The binder covered a mostly helical surface of RecX, a regulatory protein from a Dehalococcoidia bacterium. This surface combined exposed hydrophobic side chains with a short loop and a rim of polar and charged residues.

Target sequence: MTQDDKAIQKALGRALNLISYRQRTESELRRRLSEKAAPDVVDVAVEQLKERGLIDDAKYAREWSDSRSRRSPRSSRMIVRELVNKGVSPHLAELSVEELDDDDTAHDAASRFAMRLADADYEQFHRRLWGHLQRRGYGAGVSRRVISRLWQQRQKDLTQ

Starting sequence of the 63-residue minibinder: MIEELKKELEIKKKIAEKYKNILTLYLDNPELATKAETQKVAKQYSGVEHEIGEIKRKIKELQ

Computed backbone of the complex, before any changes:
Amino acid sequence: MTQDDKAIQKALGRALNLISYRQRTESELRRRLSEKAAPDVVDVAVEQLKERGLIDDAKYAREWSDSRSRRSPRSSRMIVRELVNKGVSPHLAELSVEELDDDDTAHDAASRFAMRLADADYEQFHRRLWGHLQRRGYGAGVSRRVISRLWQQRQKDLTQ
Amino acid sequence: MIEELKKELEIKKKIAEKYKNILTLYLDNPELATKAETQKVAKQYSGVEHEIGEIKRKIKELQ
Repeated sequence: MTQDDKAIQKALGRALNLISYRQRTESELRRRLSEKAAPDVVDVAVEQLKERGLIDDAKYAREWSDSRSRRSPRSSRMIVRELVNKGVSPHLAELSVEELDDDDTAHDAASRFAMRLADADYEQFHRRLWGHLQRRGYGAGVSRRVISRLWQQRQKDLTQ
Repeated sequence: MIEELKKELEIKKKIAEKYKNILTLYLDNPELATKAETQKVAKQYSGVEHEIGEIKRKIKELQ
């Protein structure tokens, strides 16, 4: 076994241990491996992990976006910002949210929160939901449309 | 309810594939990990496979 082979093995072992705790972006793994390995060793280790599907930023981005839109909805813009902060390329981050409809996800988030507003008049209803949607990164247009729709539905439910 | 279980199942399957890939590398290349690291991943793999089995049973009960 050559010295290069030993260095690559050590980098691979470290990367595999890191990945065993949680999924990681290429950027994070390169940063962590560079603490102890030369750049050419890091390149080889990263390429081997990519070939095995253990580094896959496109998959990382899709799973992040799916998790974010289901469990605690956020706007597409906020999800992209989060992914870029994790080291995912802007292109892959944009692709991961391409099929999200901010109106739909905002409606889901707002519907749940609106259950707490059963006794609110329109001004309180609008103000509370507006703040909730703003904290989740939704724009004014989306927020206005969603709040209007939920208010109309509430009025309809009360008269039926 | 079945759709949520199917989504959870696919997530767990991806996690299981990750652990299987890592474990296979450790077994084929013992120098990549300590015995403790190998045992940890083996336990992680067994744990997620058990969860997959539980999810599959729940789906079968609802069909």

The binder's first helix lay across the target's Leu16, Ile19, Ser20, Arg52 and Leu54. The loop after it reached target Gln9 and Gly13, and its second helix met target Ser20 and Tyr21. However plausible they seem, all structures and binding effects here are predictions, not measurements.

## Design 1: Y26R and Q44D

Y26R replaced a binder tyrosine resting on target Leu16, and Q44D replaced a glutamine hydrogen-bonded to the backbone of target Ser20. Computed binding went down sharply from the starting design, which remained the running best. No reliable bound arrangement emerged. Putting a charge beside a hydrophobic leucine was a plausible cause, though either mutation could have contributed.

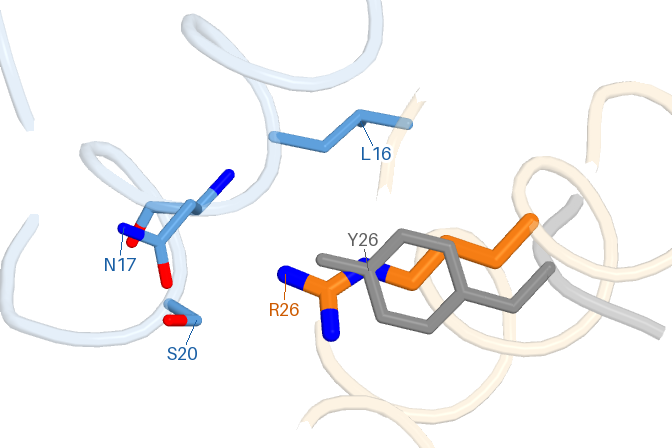
Y26R laid onto the earlier pose, with the old side chain in gray, the new one in orange, and target Leu16, Asn17 and Ser20 in blue. Dashes in these pictures mark polar contacts in a single prediction; only those that persist from model to model count as bonds in the text.

## Design 2: N21T

Binder Asn21, in the first helix, sat against target Leu54. With N21T, the design was expected to be a much stronger binder, and it became the running best. Thr21 kept that contact, and binder Ile22 now reached Leu54 too. Threonine's methyl group probably suited the leucine better than a polar amide did.

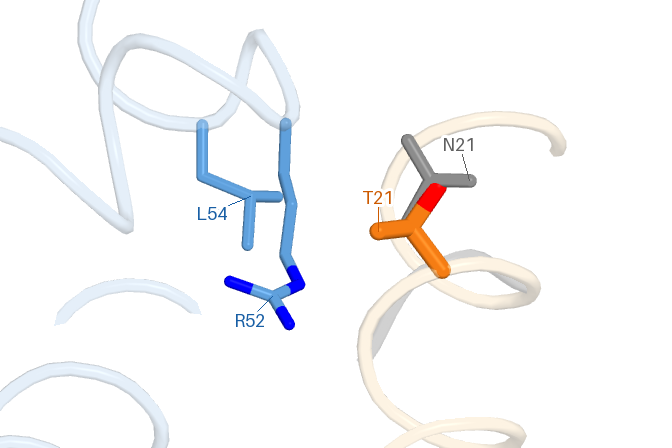
N21T with target Arg52 and Leu54.

## Design 3: Y26D and L32E

Y26D altered the binder's contact with target Leu16, while L32E replaced a loop leucine lying against target Gln9 and Gly13. The pair came out far behind in the prediction and was dropped. The binder could not be placed with confidence. Carboxylates are costly to remove from water, so they were probably poor substitutes for two side chains that covered the target helix.

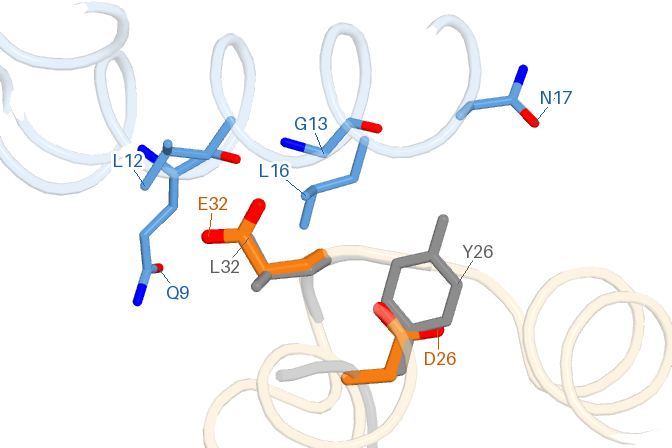
L32E and Y26D laid onto the earlier pose, with target Gln9, Gly13 and Leu16.

## Design 4: L25Y

Binder Leu25 touched target Leu16 and Arg52. L25Y was expected to reduce affinity greatly and was not kept. With the pose uncertain, the cause could only be guessed: tyrosine's hydroxyl may have lacked room or a hydrogen-bond partner in this largely hydrophobic spot.

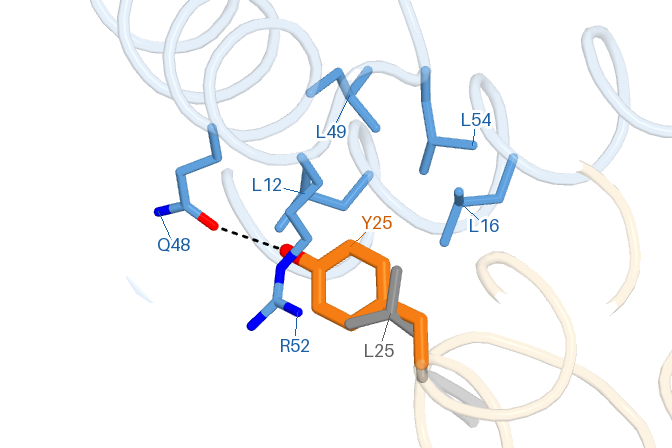
L25Y among target Leu12, Leu16, Arg52 and Leu54.

## Design 5: K7E and K40R

K7E reversed a binder charge near the similarly positive target Arg70. K40R replaced a lysine that hydrogen-bonded to target Ser20 and leaned on Tyr21. Computed binding held about level, so the running best stayed. Glu7 formed a salt bridge with Arg70, and Arg40 hydrogen-bonded to target Asn17, Ser20 and Tyr21. Such bonds may add little where water already satisfies the same groups.

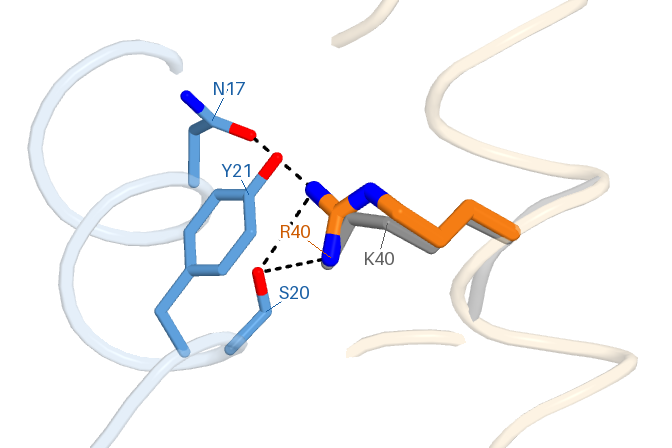
K40R with target Asn17, Ser20 and Tyr21.

## Design 6: L25E and E37Q

L25E changed the binder leucine beside target Leu16 and Arg52, and E37Q neutralized a second-helix glutamate that grazed target Asn17. The design was expected to be a far weaker binder and was set aside. No dependable pose was found. Glutamate might in principle have paired with Arg52, but losing hydrophobic cover over Leu16 probably mattered more.

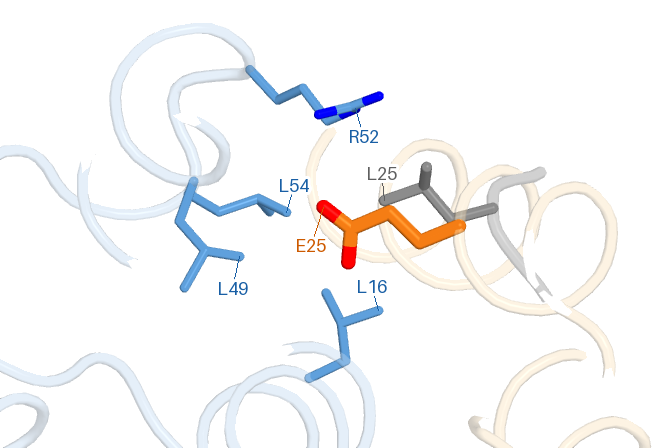
L25E laid onto the earlier pose, with target Leu16, Arg52 and Leu54.

## Design 7: Q44I

Binder Gln44 donated a hydrogen bond to the backbone of target Ser20. Q44I left predicted affinity essentially unchanged and was not adopted. Ile44 made no lasting contact, and binder Lys14 and Lys40 slipped off target Lys59 and Tyr21, respectively. Binder Tyr19, however, now bonded to the Ser20 backbone, which may have compensated.

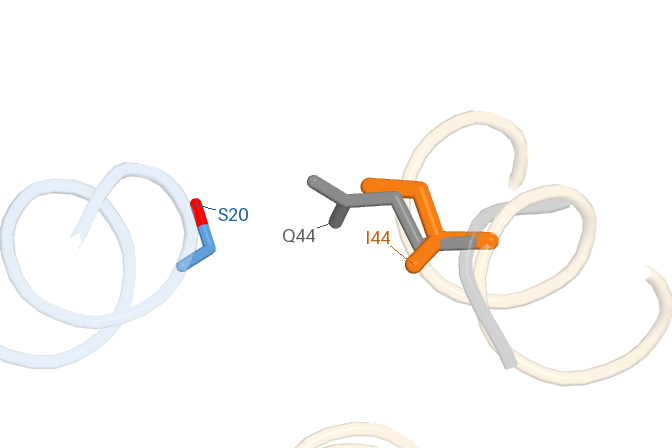
Q44I near target Ser20.

## Design 8: V41I and E49D

Both mutations lay in the binder's second helix: V41I enlarged a valine that only brushed target Ser20, and E49D shortened a glutamate with no persistent target contact. In the prediction, the design fell well behind the running best, which stayed. Ile41 still just skimmed Ser20, but binder Lys40 and Gln44 lost their hydrogen bonds to that serine, with Lys40 turning to target Tyr21. Extra bulk may have nudged the helix, although aspartate's low helix propensity could also have contributed.

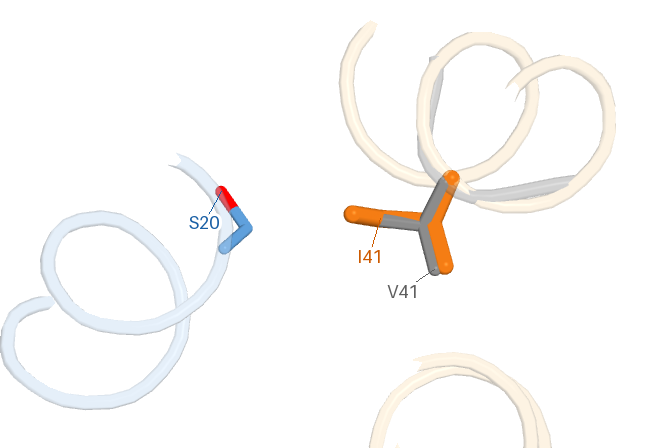
V41I beside target Ser20.

## Design 9: Y19S

Binder Tyr19, in the first helix, had only a glancing contact with target Ser20. With Y19S, computed binding scarcely moved, and the running best was retained. Ser19 made no consistent contact, and binder Lys14 left target Lys59. The ring apparently contributed little in this background.

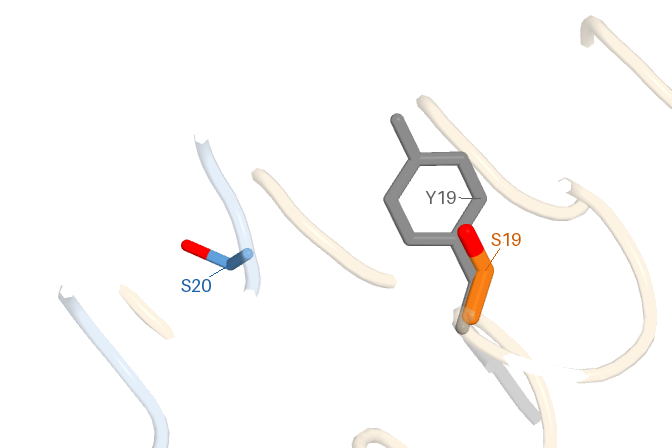
Y19S near target Ser20.

## Design 10: Y19W and K40E

Y19W enlarged the same peripheral binder tyrosine, while K40E reversed the charge of the lysine touching target Ser20 and Tyr21. Together they were expected to reduce affinity substantially, and neither was kept. The complex could not be modelled with confidence. Glutamate cannot donate hydrogen bonds as lysine does, which may explain the loss, but crowding by tryptophan was also possible.

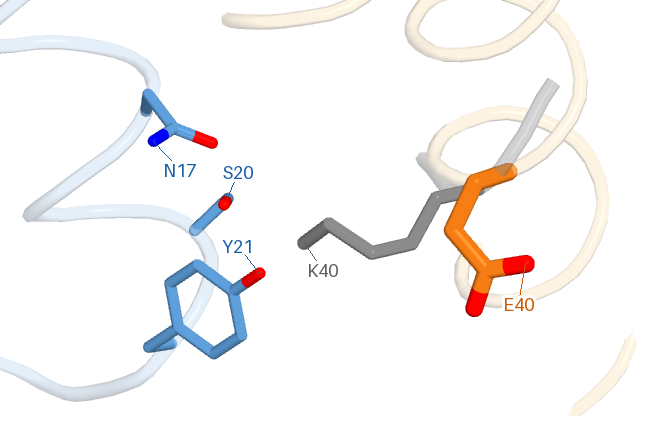
K40E laid onto the earlier pose, with target Asn17, Ser20 and Tyr21.

## Design 11: Y26T and L32T

Y26T and L32T put threonine in place of the binder residues covering target Leu16 and the Gln9 and Gly13 patch, respectively. Computed binding dropped steeply, and the design was discarded. It had no trustworthy pose. Since threonine is uncharged, the result suggested that at least one of these positions needed a large hydrophobic surface, beyond simply avoiding charge.

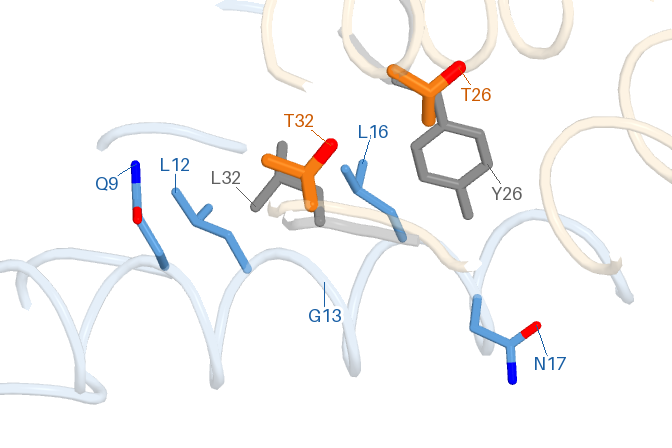
L32T and Y26T laid onto the earlier pose, with target Gln9, Gly13 and Leu16.

## Design 12: V41Q

V41Q placed a longer, polar side chain where the binder's valine lightly touched target Ser20. This mutation came out far behind in the prediction and was not carried forward. Gln41 stayed marginal, while contacts vanished elsewhere: binder Ile22 left target Leu54, Lys40 left Tyr21, and Lys14 left Lys59. The compact valine may therefore have helped position the binder's helices.

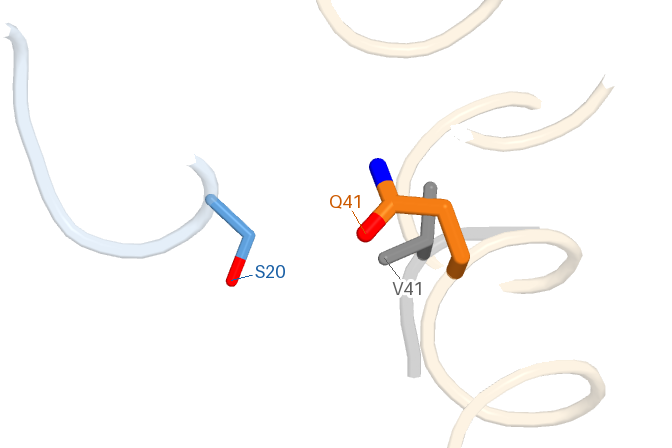
V41Q beside target Ser20.

## Design 13: E31D and E37L

E31D shortened a binder loop glutamate that lay against target Gln9 and hydrogen-bonded to it. E37L replaced the glutamate at the fringe of target Asn17. The result was expected to be a much weaker binder, so the running best stood. Leu37 settled against Asn17, but Asp31 lost hold of Gln9, and binder Gln44 lost its bond to the target's Ser20 backbone. Aspartate was probably too short, though the two effects could not be separated.

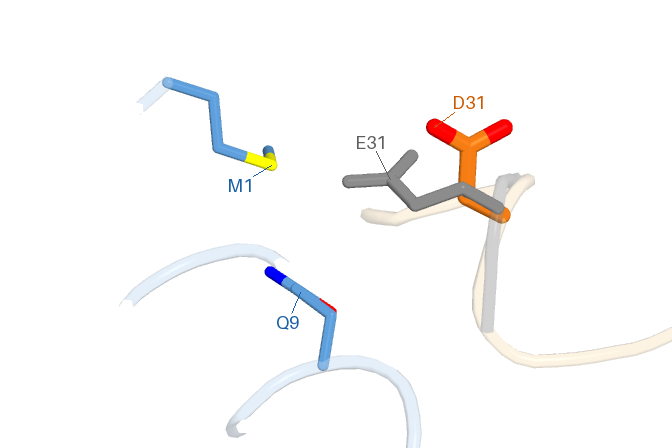
E31D with target Met1 and Gln9.

## Design 14: E31D and V41I

Here E31D, at the contact with target Gln9, was combined with V41I, at the edge of target Ser20. Computed binding went down by a wide margin, and the pair was dropped. Asp31 again missed Gln9. As in design 8, binder Lys40 and Gln44 gave up their bonds to Ser20, and Lys40 bonded to target Tyr21. The repeat pointed to Ile41 as the source of that rearrangement, without showing which mutation cost more.

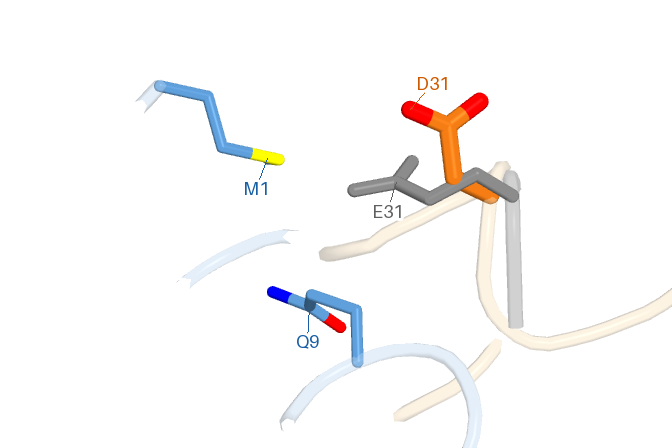
E31D near target Met1 and Gln9.

## Design 15: K18R and D28E

K18R replaced a first-helix binder lysine that rested on target Ile19 and hydrogen-bonded to its backbone. D28E lengthened an aspartate with no stable target contact. The pair was expected to enhance affinity, and this design became the running best. Arg18 preserved the lysine's interactions and also lay against Arg22 in the target's loop, while Glu28 made no lasting contact. Arginine's broad guanidinium group may have provided the gain, but glutamate's greater helix propensity could have helped too.

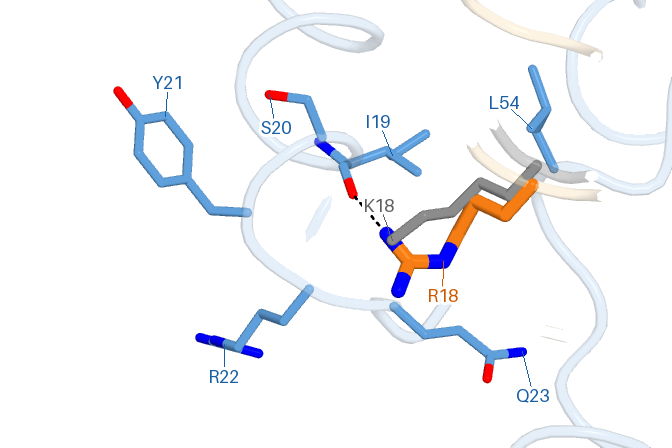
K18R with target Ile19, Ser20, Tyr21 and Arg22.

## Design 16: K40R

In the new running best, binder Lys40 hydrogen-bonded to target Ser20. K40R alone came out roughly even in the prediction and was not adopted. Arg40 bonded to target Asn17, Ser20 and Tyr21 and leaned on the tyrosine. As in design 5, the richer network probably did little more than replace bonds to water.

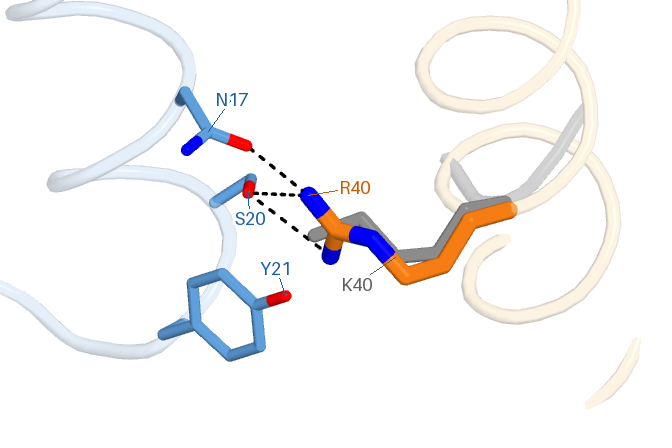
K40R beside target Asn17, Ser20 and Tyr21.

## Design 17: L25F and E37Q

L25F put an aromatic ring where the binder's leucine met target Leu16 and Arg52, and E37Q changed the glutamate skimming target Asn17. Expected affinity was much the same, leaving the running best in place. Phe25 kept the leucine's contacts and reached target Leu12, while Gln37 hydrogen-bonded to Asn17. Binder Glu28 also formed a salt bridge with target Arg52, and binder Leu32 touched Leu12. This tolerance suggested that polarity at position 25 had been the trouble in designs 4 and 6.

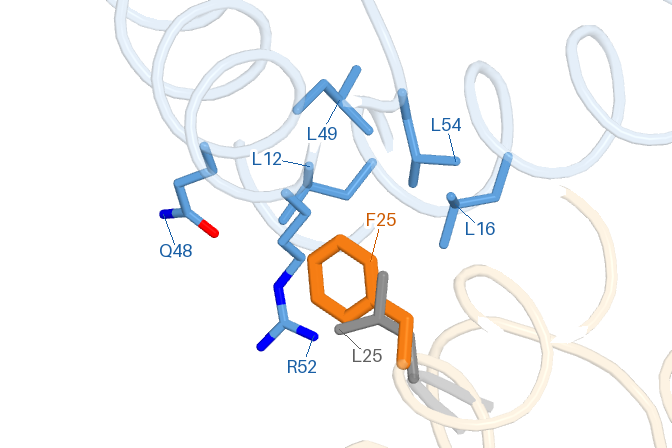
L25F among target Leu12, Leu16, Arg52 and Leu54.

## Design 18: K14R and Q44R

K14R replaced a binder lysine salt-bridged to target Glu63, and Q44R replaced a glutamine that by now only grazed target Ser20. Computed binding showed no clear change, and neither mutation was kept. Arg14 maintained the salt bridge, while Arg44 bonded to the side chain and backbone of Ser20 and rested on target Tyr21. Binder Glu28 and Leu32 made the same added contacts as in design 17. The contacts alone did not explain why no gain followed.

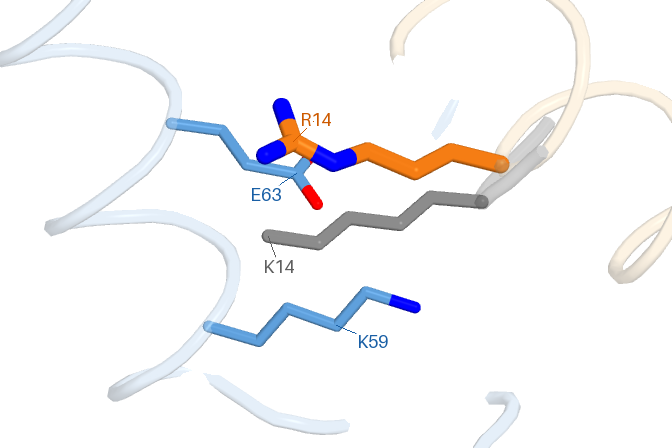
K14R with target Lys59 and Glu63.

## The overall best and what RecX favors

Design 15 was the overall best, carrying K18R, N21T and D28E. It had a confidently modelled interface and was expected to be a far stronger binder than the starting design.

Final sequence: MIEELKKELEIKKKIAERYKTILTLYLENPELATKAETQKVAKQYSGVEHEIGEIKRKIKELQ

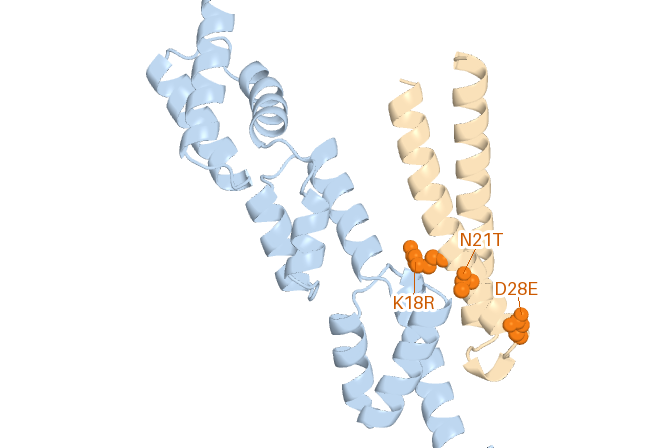
The whole final complex, with the target in pale blue, the binder in pale orange, and side chains that differ from the start as orange spheres.

The predictions favored hydrophobic cover over target Leu16, Ile19 and Leu54, supplied by binder Ile22, Leu25 and Tyr26, with Thr21 against Leu54 as the clearest single improvement. Position 25 accepted leucine or phenylalanine. Binder Leu32 extended the cover to target Gln9 and Gly13, although it and Tyr26 were never varied alone.

Around this center, the predictions favored polar side chains with enough reach: binder Arg18 at the target's Ile19 backbone and Arg22, Glu31 at target Gln9, and lysine or arginine at position 40 for target Ser20. Binder Glu4 and Lys14 formed salt bridges with target Arg70 and Glu63, respectively. Position 41 did best as a compact valine, whereas positions 19 and 44 allowed some variety.

The changes to avoid, judging by the predictions, were polar or charged replacements at binder positions 25, 26 and 32, a shorter side chain at 31, a larger one at 41, and possibly a negative charge at 40. Extra hydrogen bonds and salt bridges at the rim did not by themselves raise computed binding.